The target is a winged helix-turn-helix transcriptional regulator from Pseudomonadota.

Target sequence: MTTIDVLHFTFASRLMHAGRQWRRISHAVVTAYGISAACARPLLAIARLGGGVRQITLAEYAGIQGASLVRLLDQLCAAGMVRREADPTDRRANALWLTATGKALTEKIEAKLAQLRASVFAGINKQDFEAALRILDALSLAASSTSSTANTRPADQADATMTQSMLSP

Starting minibinder sequence: MTRKEMEKVIDAVRDEFSKELGRKITYETLIADFKLQENFEIAVENFVFNKFKGDKELQRILKMLDDIFDEAFLQ

Co-folded model of the target and the binder:
């Protein structure tokens, strides 16, 4: 193995484990607020996309299968975090809004996730992060070329993946 | 709750997930399809959280679920 081959192997070997480690510590932040990690995903997505988002748009953004999303939204509505503006002819046309309680909760969770990132990544300079992001971008591009259909946009997919990682505790 | 009991819960949710999707979801199916795997994990986590909401063991139970998923899908 050359020196660069060792770095490639080491990075690939650690990457999947690191992703699950991040998920565990971010999920612990979310569940400490009394909401499942599953429910937090659409809740935080509504906060990011803005009030009035359509359910089908939310499902696509959050990467949640439609039936699962309906179930999670029912729980969020029952908990007083989300309200629907119903379309009596099509539930997937419903517009979704955070309640005042939902907004307050998402703001607290987002602040804690920002604190978590600051703590975990303390002492790592910007240049190293930019290099790491270039590596992640290369992986996203390679994945798009091997498994993608014509409807994939690599730049949009990479941004959506990073956004979903923050929303996926 | 024991690991064996959690594995039975996971299997029950997988059966329900299969019914909702109208196709058999196997372990091999989940390994092959990352988006399907994520949606399955979401469904299981939500079920377990709601089942044990208010239990002082909740965090330990959720950690056990994470460990099982890591072992199942991190290969």
């Amino acid at each position: 193995m050359t020196t660069i081959d060792v770095l490639h192997f080491t990075f690939a070997s650690r990457l999947m484990h690191a992703g699950r480690q991040w998920r565990r510590i971010s999920h612990a932040v979310v569940t400490a607020y009394g909401i499942s990690a599953a429910c937090a995903r659409p809740l935080l997505a509504i906060a990011r996309l803005g009030g009035g988002v359509r359910q089908i748009t939310l499902a696509e953004y959050a990467g949640i299968q439609g039936a699962s999303l309906v179930r999670l939204l029912d729980q969020l509505c029952a908990a007083g975090m989300v309200r629907r503006e119903a379309d009596p002819t099509d539930r997937r046309a419903n517009a979704l809004w955070l309640t005042a309680t939902g907004k307050a909760l998402t703001e607290k969770i987002e602040a804690k996730l920002a604190q978590l990132r600051a703590s975990v990544f303390a002492g790592i300079n910007k240049q190293d992060f930019e290099a790491a992001l270039r590596i992640l971008d290369a992986l996203s591009l390679a994945a798009s070329s091997t498994s993608s259909t014509a409807n994939t946009r690599p730049a949009d997919q990479a941004d959506a993946t990073m956004t979903q990682s923050m929303l996926s505790p | 709750m024991t690991r064996k009991e959690m594995e039975k819960v996971i299997d029950a949710v997988r059966d329900e997930f299969s019914k909702e999707l109208g196709r058999k979801i196997t372990y091999e199916t989940l390994i092959a399809d990352f988006k399907l795997q994520e949606n399955f994990e979401i469904a299981v986590e939500n079920f377990v959280f709601n089942k044990f909401k208010g239990d002082k063991e909740l965090q330990r139970i959720l950690k056990m679920l994470d460990d099982i998923f890591d072992e199942a899908f991190l290969q």

All structures and binding effects described here, however plausible, were computed rather than measured.

## Step 1: F49L

The binder's F49, on helix 3, lay against target T31, G34, I35 and S36. Given F49L, the variant was expected to fall short of the starting design in binding. It could not be placed reliably on the target; leucine may have been too small to cover a patch suited to a broad ring.

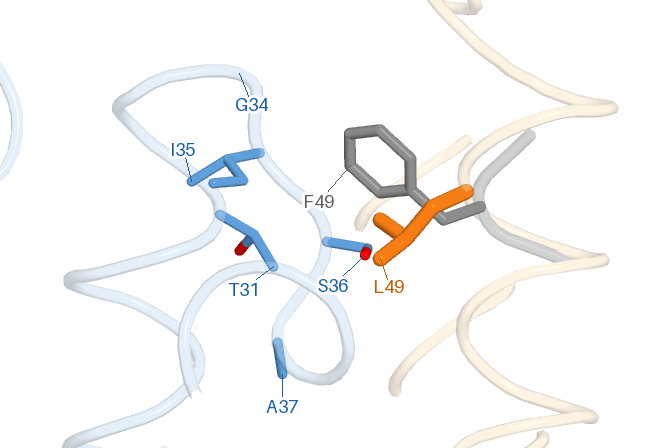
F49L overlaid on the earlier pose, with the old side chain gray, the new one orange, and target T31, G34, I35, S36 and A37 blue. Here and below, any dashes link polar atoms that lie close in one sampled model; the discussion ignores those that don't recur across predictions.

## Step 2: D67W

On binder helix 4, D67 formed a salt bridge with target R24. The predicted verdict on D67W was a loss. No dependable binding arrangement emerged, plausibly because a bulky, neutral ring could not replace the charge pairing.

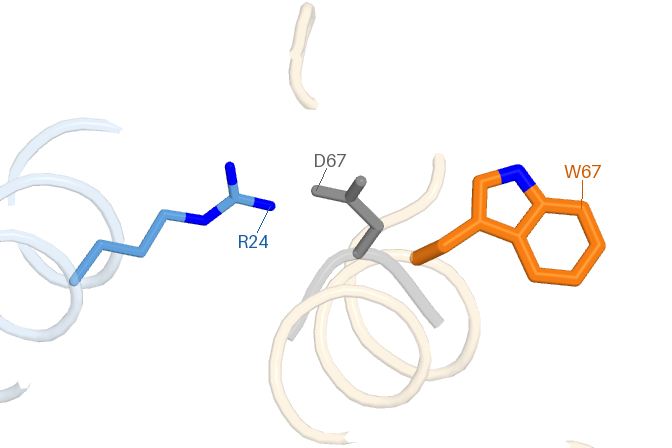
D67W overlaid on the earlier pose, beside target R24.

## Step 3: E20A

From binder helix 1, E20 made a salt bridge to target R71. With E20A, the modelled complex seemed more loosely bound. Its geometry became uncertain, suggesting that this charge pair helped orient the binder.

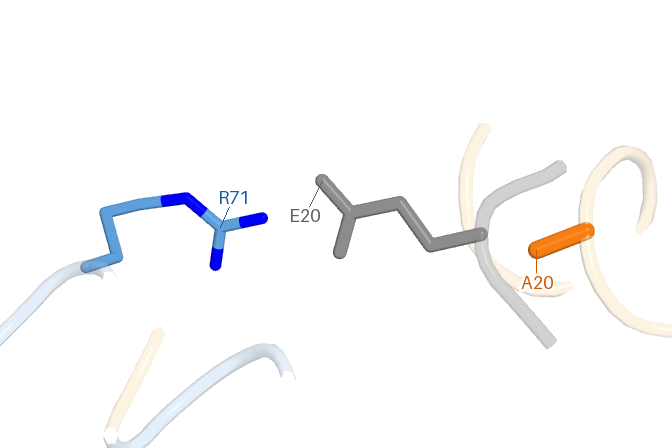
E20A overlaid on the earlier pose, beside target R71.

## Step 4: F69L

The binder's F69, on helix 4, only grazed target R20. The computed outcome of F69L was a large gain in binding, and the variant became the current lead. Leucine also only grazed R20, so the contacts did not explain the gain. The smaller residue may have let the binder's own helices settle better.

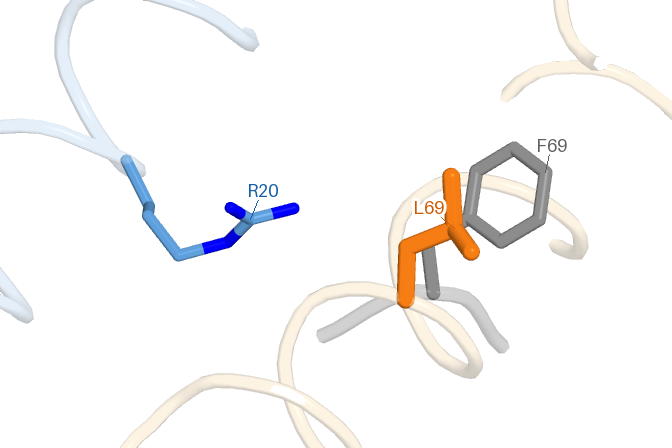
F69L next to target R20.

## Step 5: E38Y

On binder helix 3, E38 rested against target R41 in a salt bridge. For predicted binding, E38Y was strongly detrimental. Tyrosine touched target R23 and R41 and hydrogen-bonded to the latter, while binder F34 picked up target P154. These additions apparently could not make up for the lost negative charge.

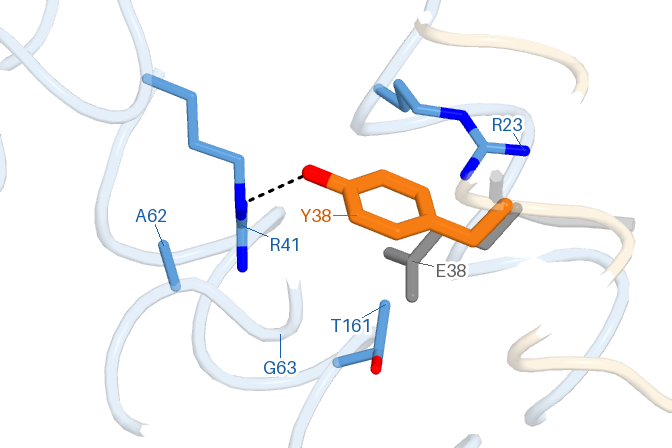
E38Y with target R23, R41, A62, G63 and T161.

## Step 6: N50E

The binder's N50, on helix 3, hydrogen-bonded to target Q75. Given N50E, the variant was expected to fall far short of the current lead in binding. Its placement was unreliable. Glutamate is longer, charged and unable to donate a hydrogen bond, any of which might have mattered.

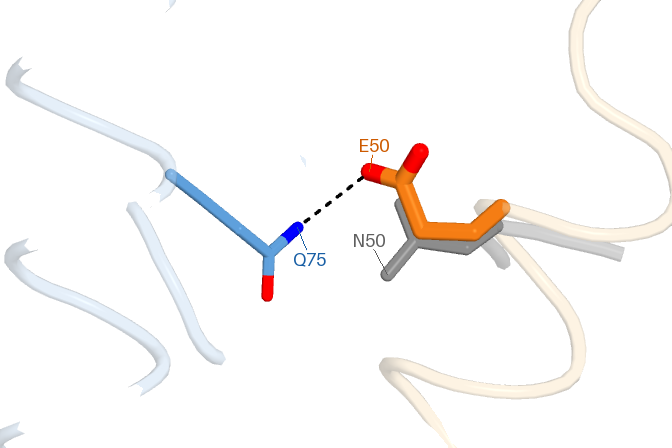
N50E beside target Q75.

## Step 7: I42M

On binder helix 3, I42 made only glancing contact with target A38, R41, I64 and L72. The predicted verdict on I42M was a gain, and the swap joined F69L in the current lead. Methionine settled against A38, R41 and I64, probably because its longer, flexible chain reached a surface that isoleucine could not. Binder N39 also gained a hydrogen bond to the backbone of target G63, although binder E38 and F73 lost their packing against target R41 and R20, respectively.

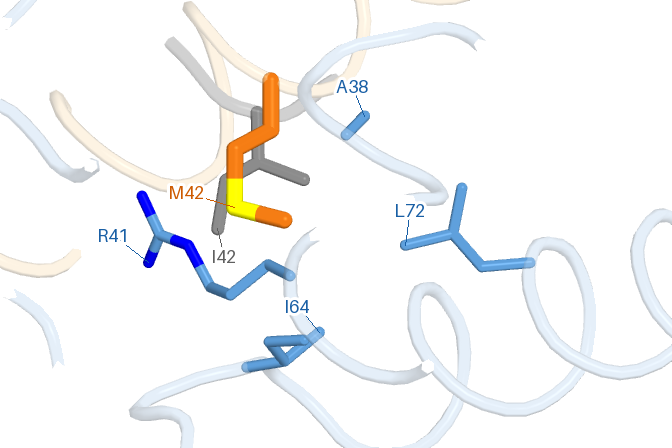
I42M among target A38, R41, I64 and L72.

## Step 8: F34K

The binder's F34, on helix 3, had no consistent target contact. With F34K, the modelled complex seemed about as tightly bound, and the swap was not kept. Lysine brushed target M16, and binder N46 gained contact with target L72. The position was probably too peripheral to matter much alone.

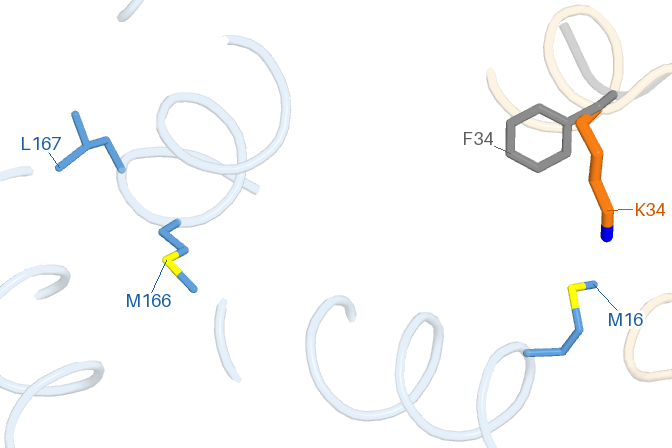
F34K with target M16, M166 and L167.

## Step 9: N39H

On binder helix 3, N39 hydrogen-bonded to the backbone of target loop residues G63 and Q65 and lay against I64 and Q65. The computed outcome of N39H was a loss of binding. Histidine kept the G63 bond and still touched and bonded to Q65, but lost the Q65 backbone bond and the I64 contact. Its ring likely matched the loop less well than the small amide.

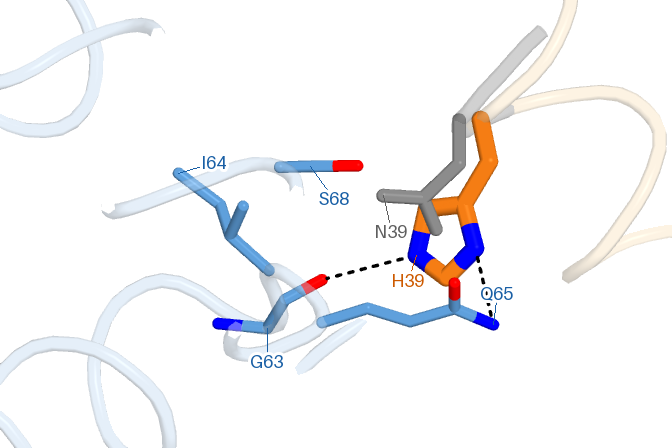
N39H with target G63, I64, Q65 and S68.

## Step 10: F34K/Q37F

On binder helix 3, F34 had no lasting target partner, and Q37 only skimmed target R20. For predicted binding, F34K/Q37F was beneficial, and both swaps entered the current lead. K34 brushed target M16, while F37 made no consistent target contact. Elsewhere, binder L21, N46 and F73 gained packing against target Q65, L72 and M16, respectively. Since F34K alone had been neutral, Q37F seemed to make the difference, by itself or together with K34, perhaps by adjusting how the helices sat.

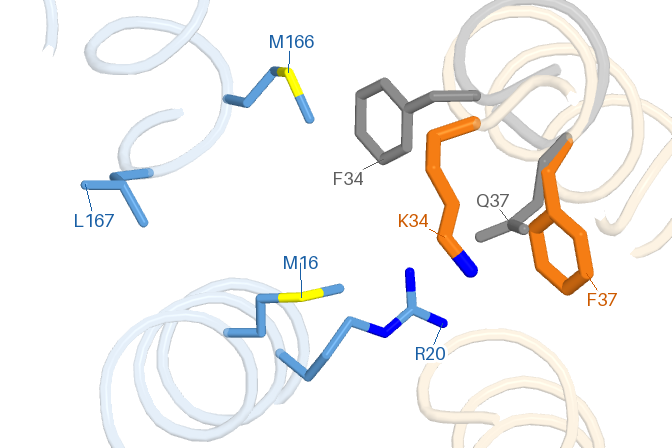
F34K/Q37F with target M16, R20, M166 and L167.

## Step 11: N39V

The binder's N39 still held the backbone of target G63 and Q65 through hydrogen bonds. Given N39V, the variant was expected to bind far more weakly than the current lead. Valine scarcely reached Q65, and the binder shifted: its E20 lost target A67 and R71, and its L21 lost Q65. Valine's side chain cannot hydrogen-bond, so the result suggested that the amide had held this part of the interface in register.

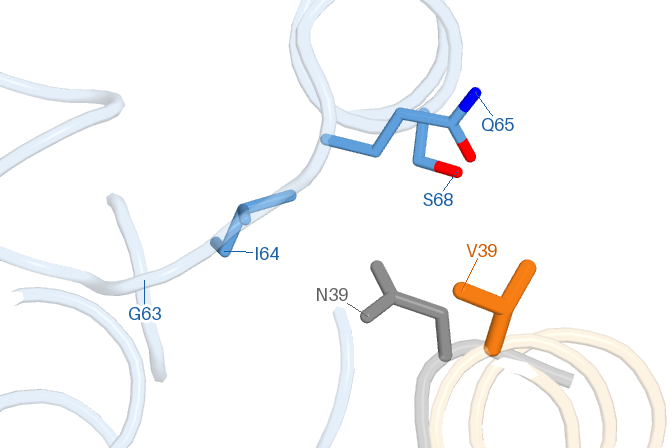
N39V with target G63, I64, Q65 and S68.

## Step 12: N46V

On binder helix 3, N46 hydrogen-bonded to target S36 and Q75 and nestled against A38 and L72. The predicted verdict on N46V was a heavy loss. No trustworthy arrangement was found, probably because a branched, nonpolar side chain left both polar partners unsatisfied.

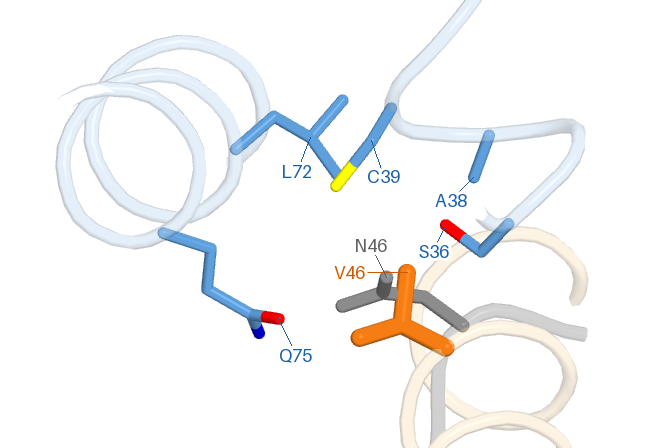
N46V among target S36, A38, C39, L72 and Q75.

## Step 13: F49W

The binder's F49 still covered target T31, G34, I35 and S36. With F49W, the modelled complex seemed about as tightly bound, so phenylalanine stayed. Tryptophan covered the same residues. Taken with F49L, this suggested that the patch preferred an aromatic face but had no use for a larger one.

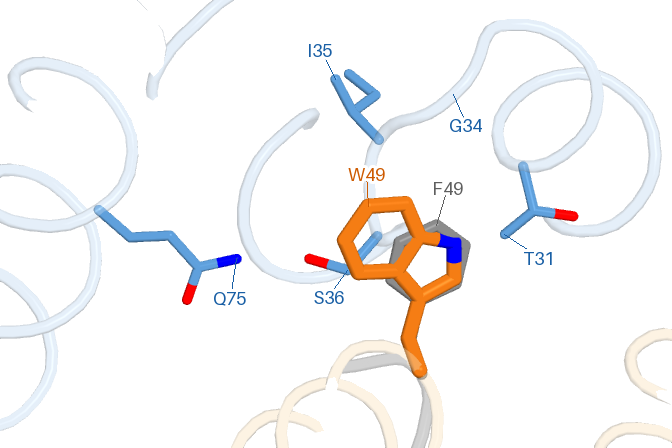
F49W with target T31, G34, I35, S36 and Q75.

## Step 14: M42L

The binder's M42 sat against target A38, R41 and I64. The computed outcome of M42L was no real change in binding, and methionine was retained. Leucine kept A38 and I64 but not R41. Its success relative to isoleucine suggested that shape mattered more than length, since only isoleucine branches right beside the backbone.

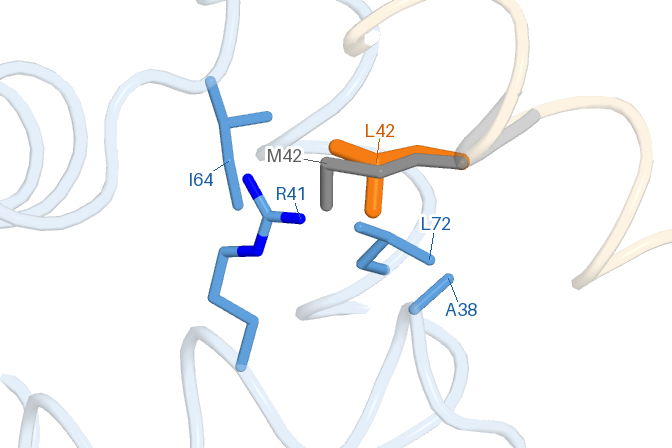
M42L among target A38, R41, I64 and L72.

## Step 15: N50E/L69W

In the current lead, N50 only lightly touched target Q75, and L69 skimmed target R20 and R23. For predicted binding, N50E/L69W was strongly detrimental. E50 and W69 kept faint contact with Q75 and R20, respectively, but binder L21 lost target Q65, and binder D66 lost its salt bridge to target R23 and its backbone hydrogen bond with R24. N50E had been damaging alone and may have been so again; the share of L69W could not be separated.

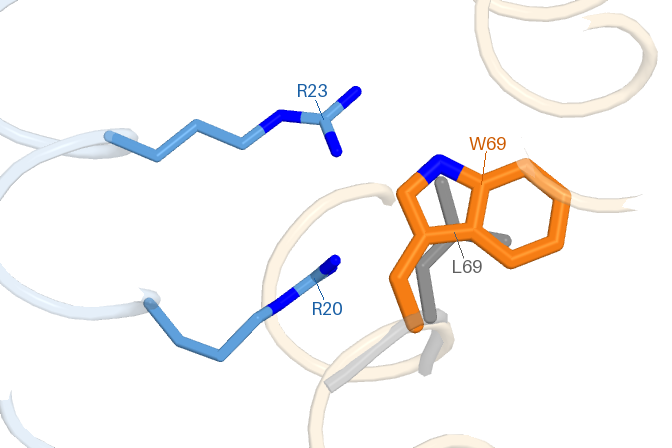
L69W beside target R20 and R23.

## Step 16: E45R/D70E

The binder's E45, on helix 3, lay against target S36 and A37 and hydrogen-bonded to the backbone of A37 and A38. Its D70, on helix 4, formed salt bridges with target R20 and R24. Given E45R/D70E, the variant was expected to fall far short of the current lead in binding. It could not be positioned with confidence. The charge reversal was the likelier cause, since arginine cannot replace a carboxylate in accepting backbone hydrogen bonds, but neither swap was tried alone.

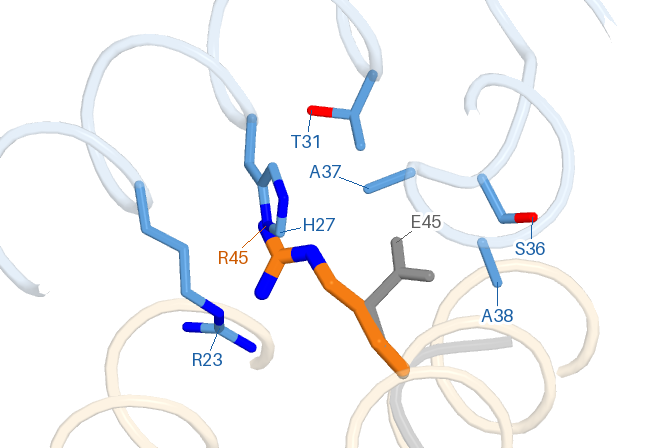
E45R overlaid on the earlier pose, with target R23, H27, T31, S36, A37 and A38.

## Step 17: Q59E

On binder helix 4, Q59 hydrogen-bonded to target T31. The predicted verdict on Q59E was neutral, and the swap was dropped. Glutamate found no regular partner, and binder L74 lost contact with target H17, suggesting that neither interaction was essential.

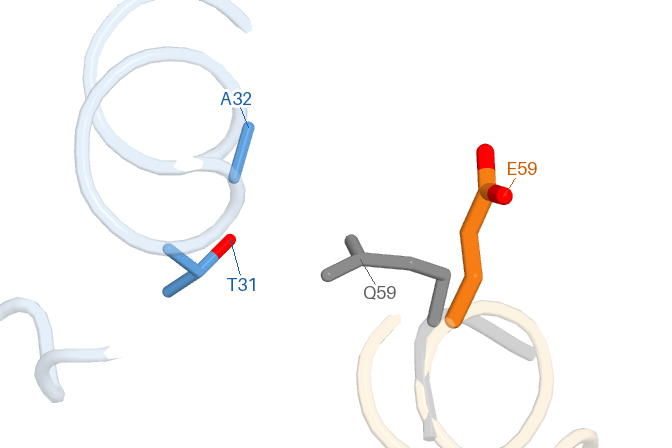
Q59E beside target T31 and A32.

## The final design

The best design carried F34K/Q37F/I42M/F69L. It was predicted to bind far better than the start, with a confidently modelled interface.

Final sequence: MTRKEMEKVIDAVRDEFSKELGRKITYETLIADKKLFENFEMAVENFVFNKFKGDKELQRILKMLDDILDEAFLQ

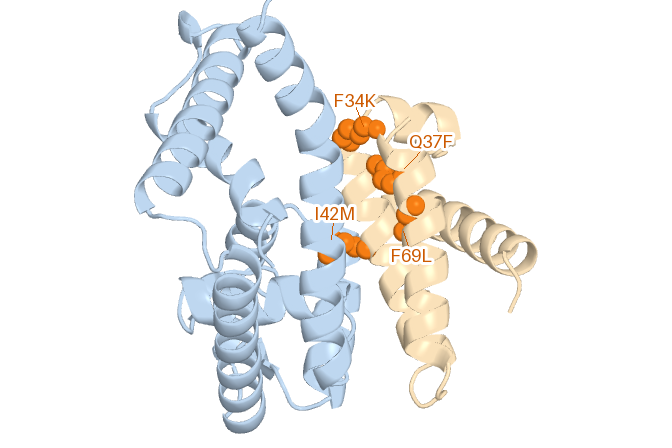
The final complex, with the target pale blue, the binder pale orange and the side chains of F34K/Q37F/I42M/F69L as orange spheres.

## What this target wants

Along binder helix 3, the predictions favored precise polar contacts: N39 for the backbone of target G63 and Q65, N46 for target S36 and Q75, and probably E45 for the backbone of target A37 and A38. Among these, they favored methionine or leucine at binder position 42, against target A38 and I64, and an aromatic ring at 49, over target T31 and G34 to S36.

Around that core, they favored acidic binder residues facing the target's arginines, notably E20 for R71 and D67 for R24. Binder E41, D66 and D70 also paired with the target's R20, R23 and R24 cluster, though none was tested alone. Leucine at binder position 69 and the K34/F37 pair helped with little direct contact, so positions beside the interface deserved attention too.

The predictions argued against removing the binder's acids at 20, 38 or 67, replacing N39 with histidine or valine or N46 with valine, shrinking F49 to leucine, and placing glutamate at 50.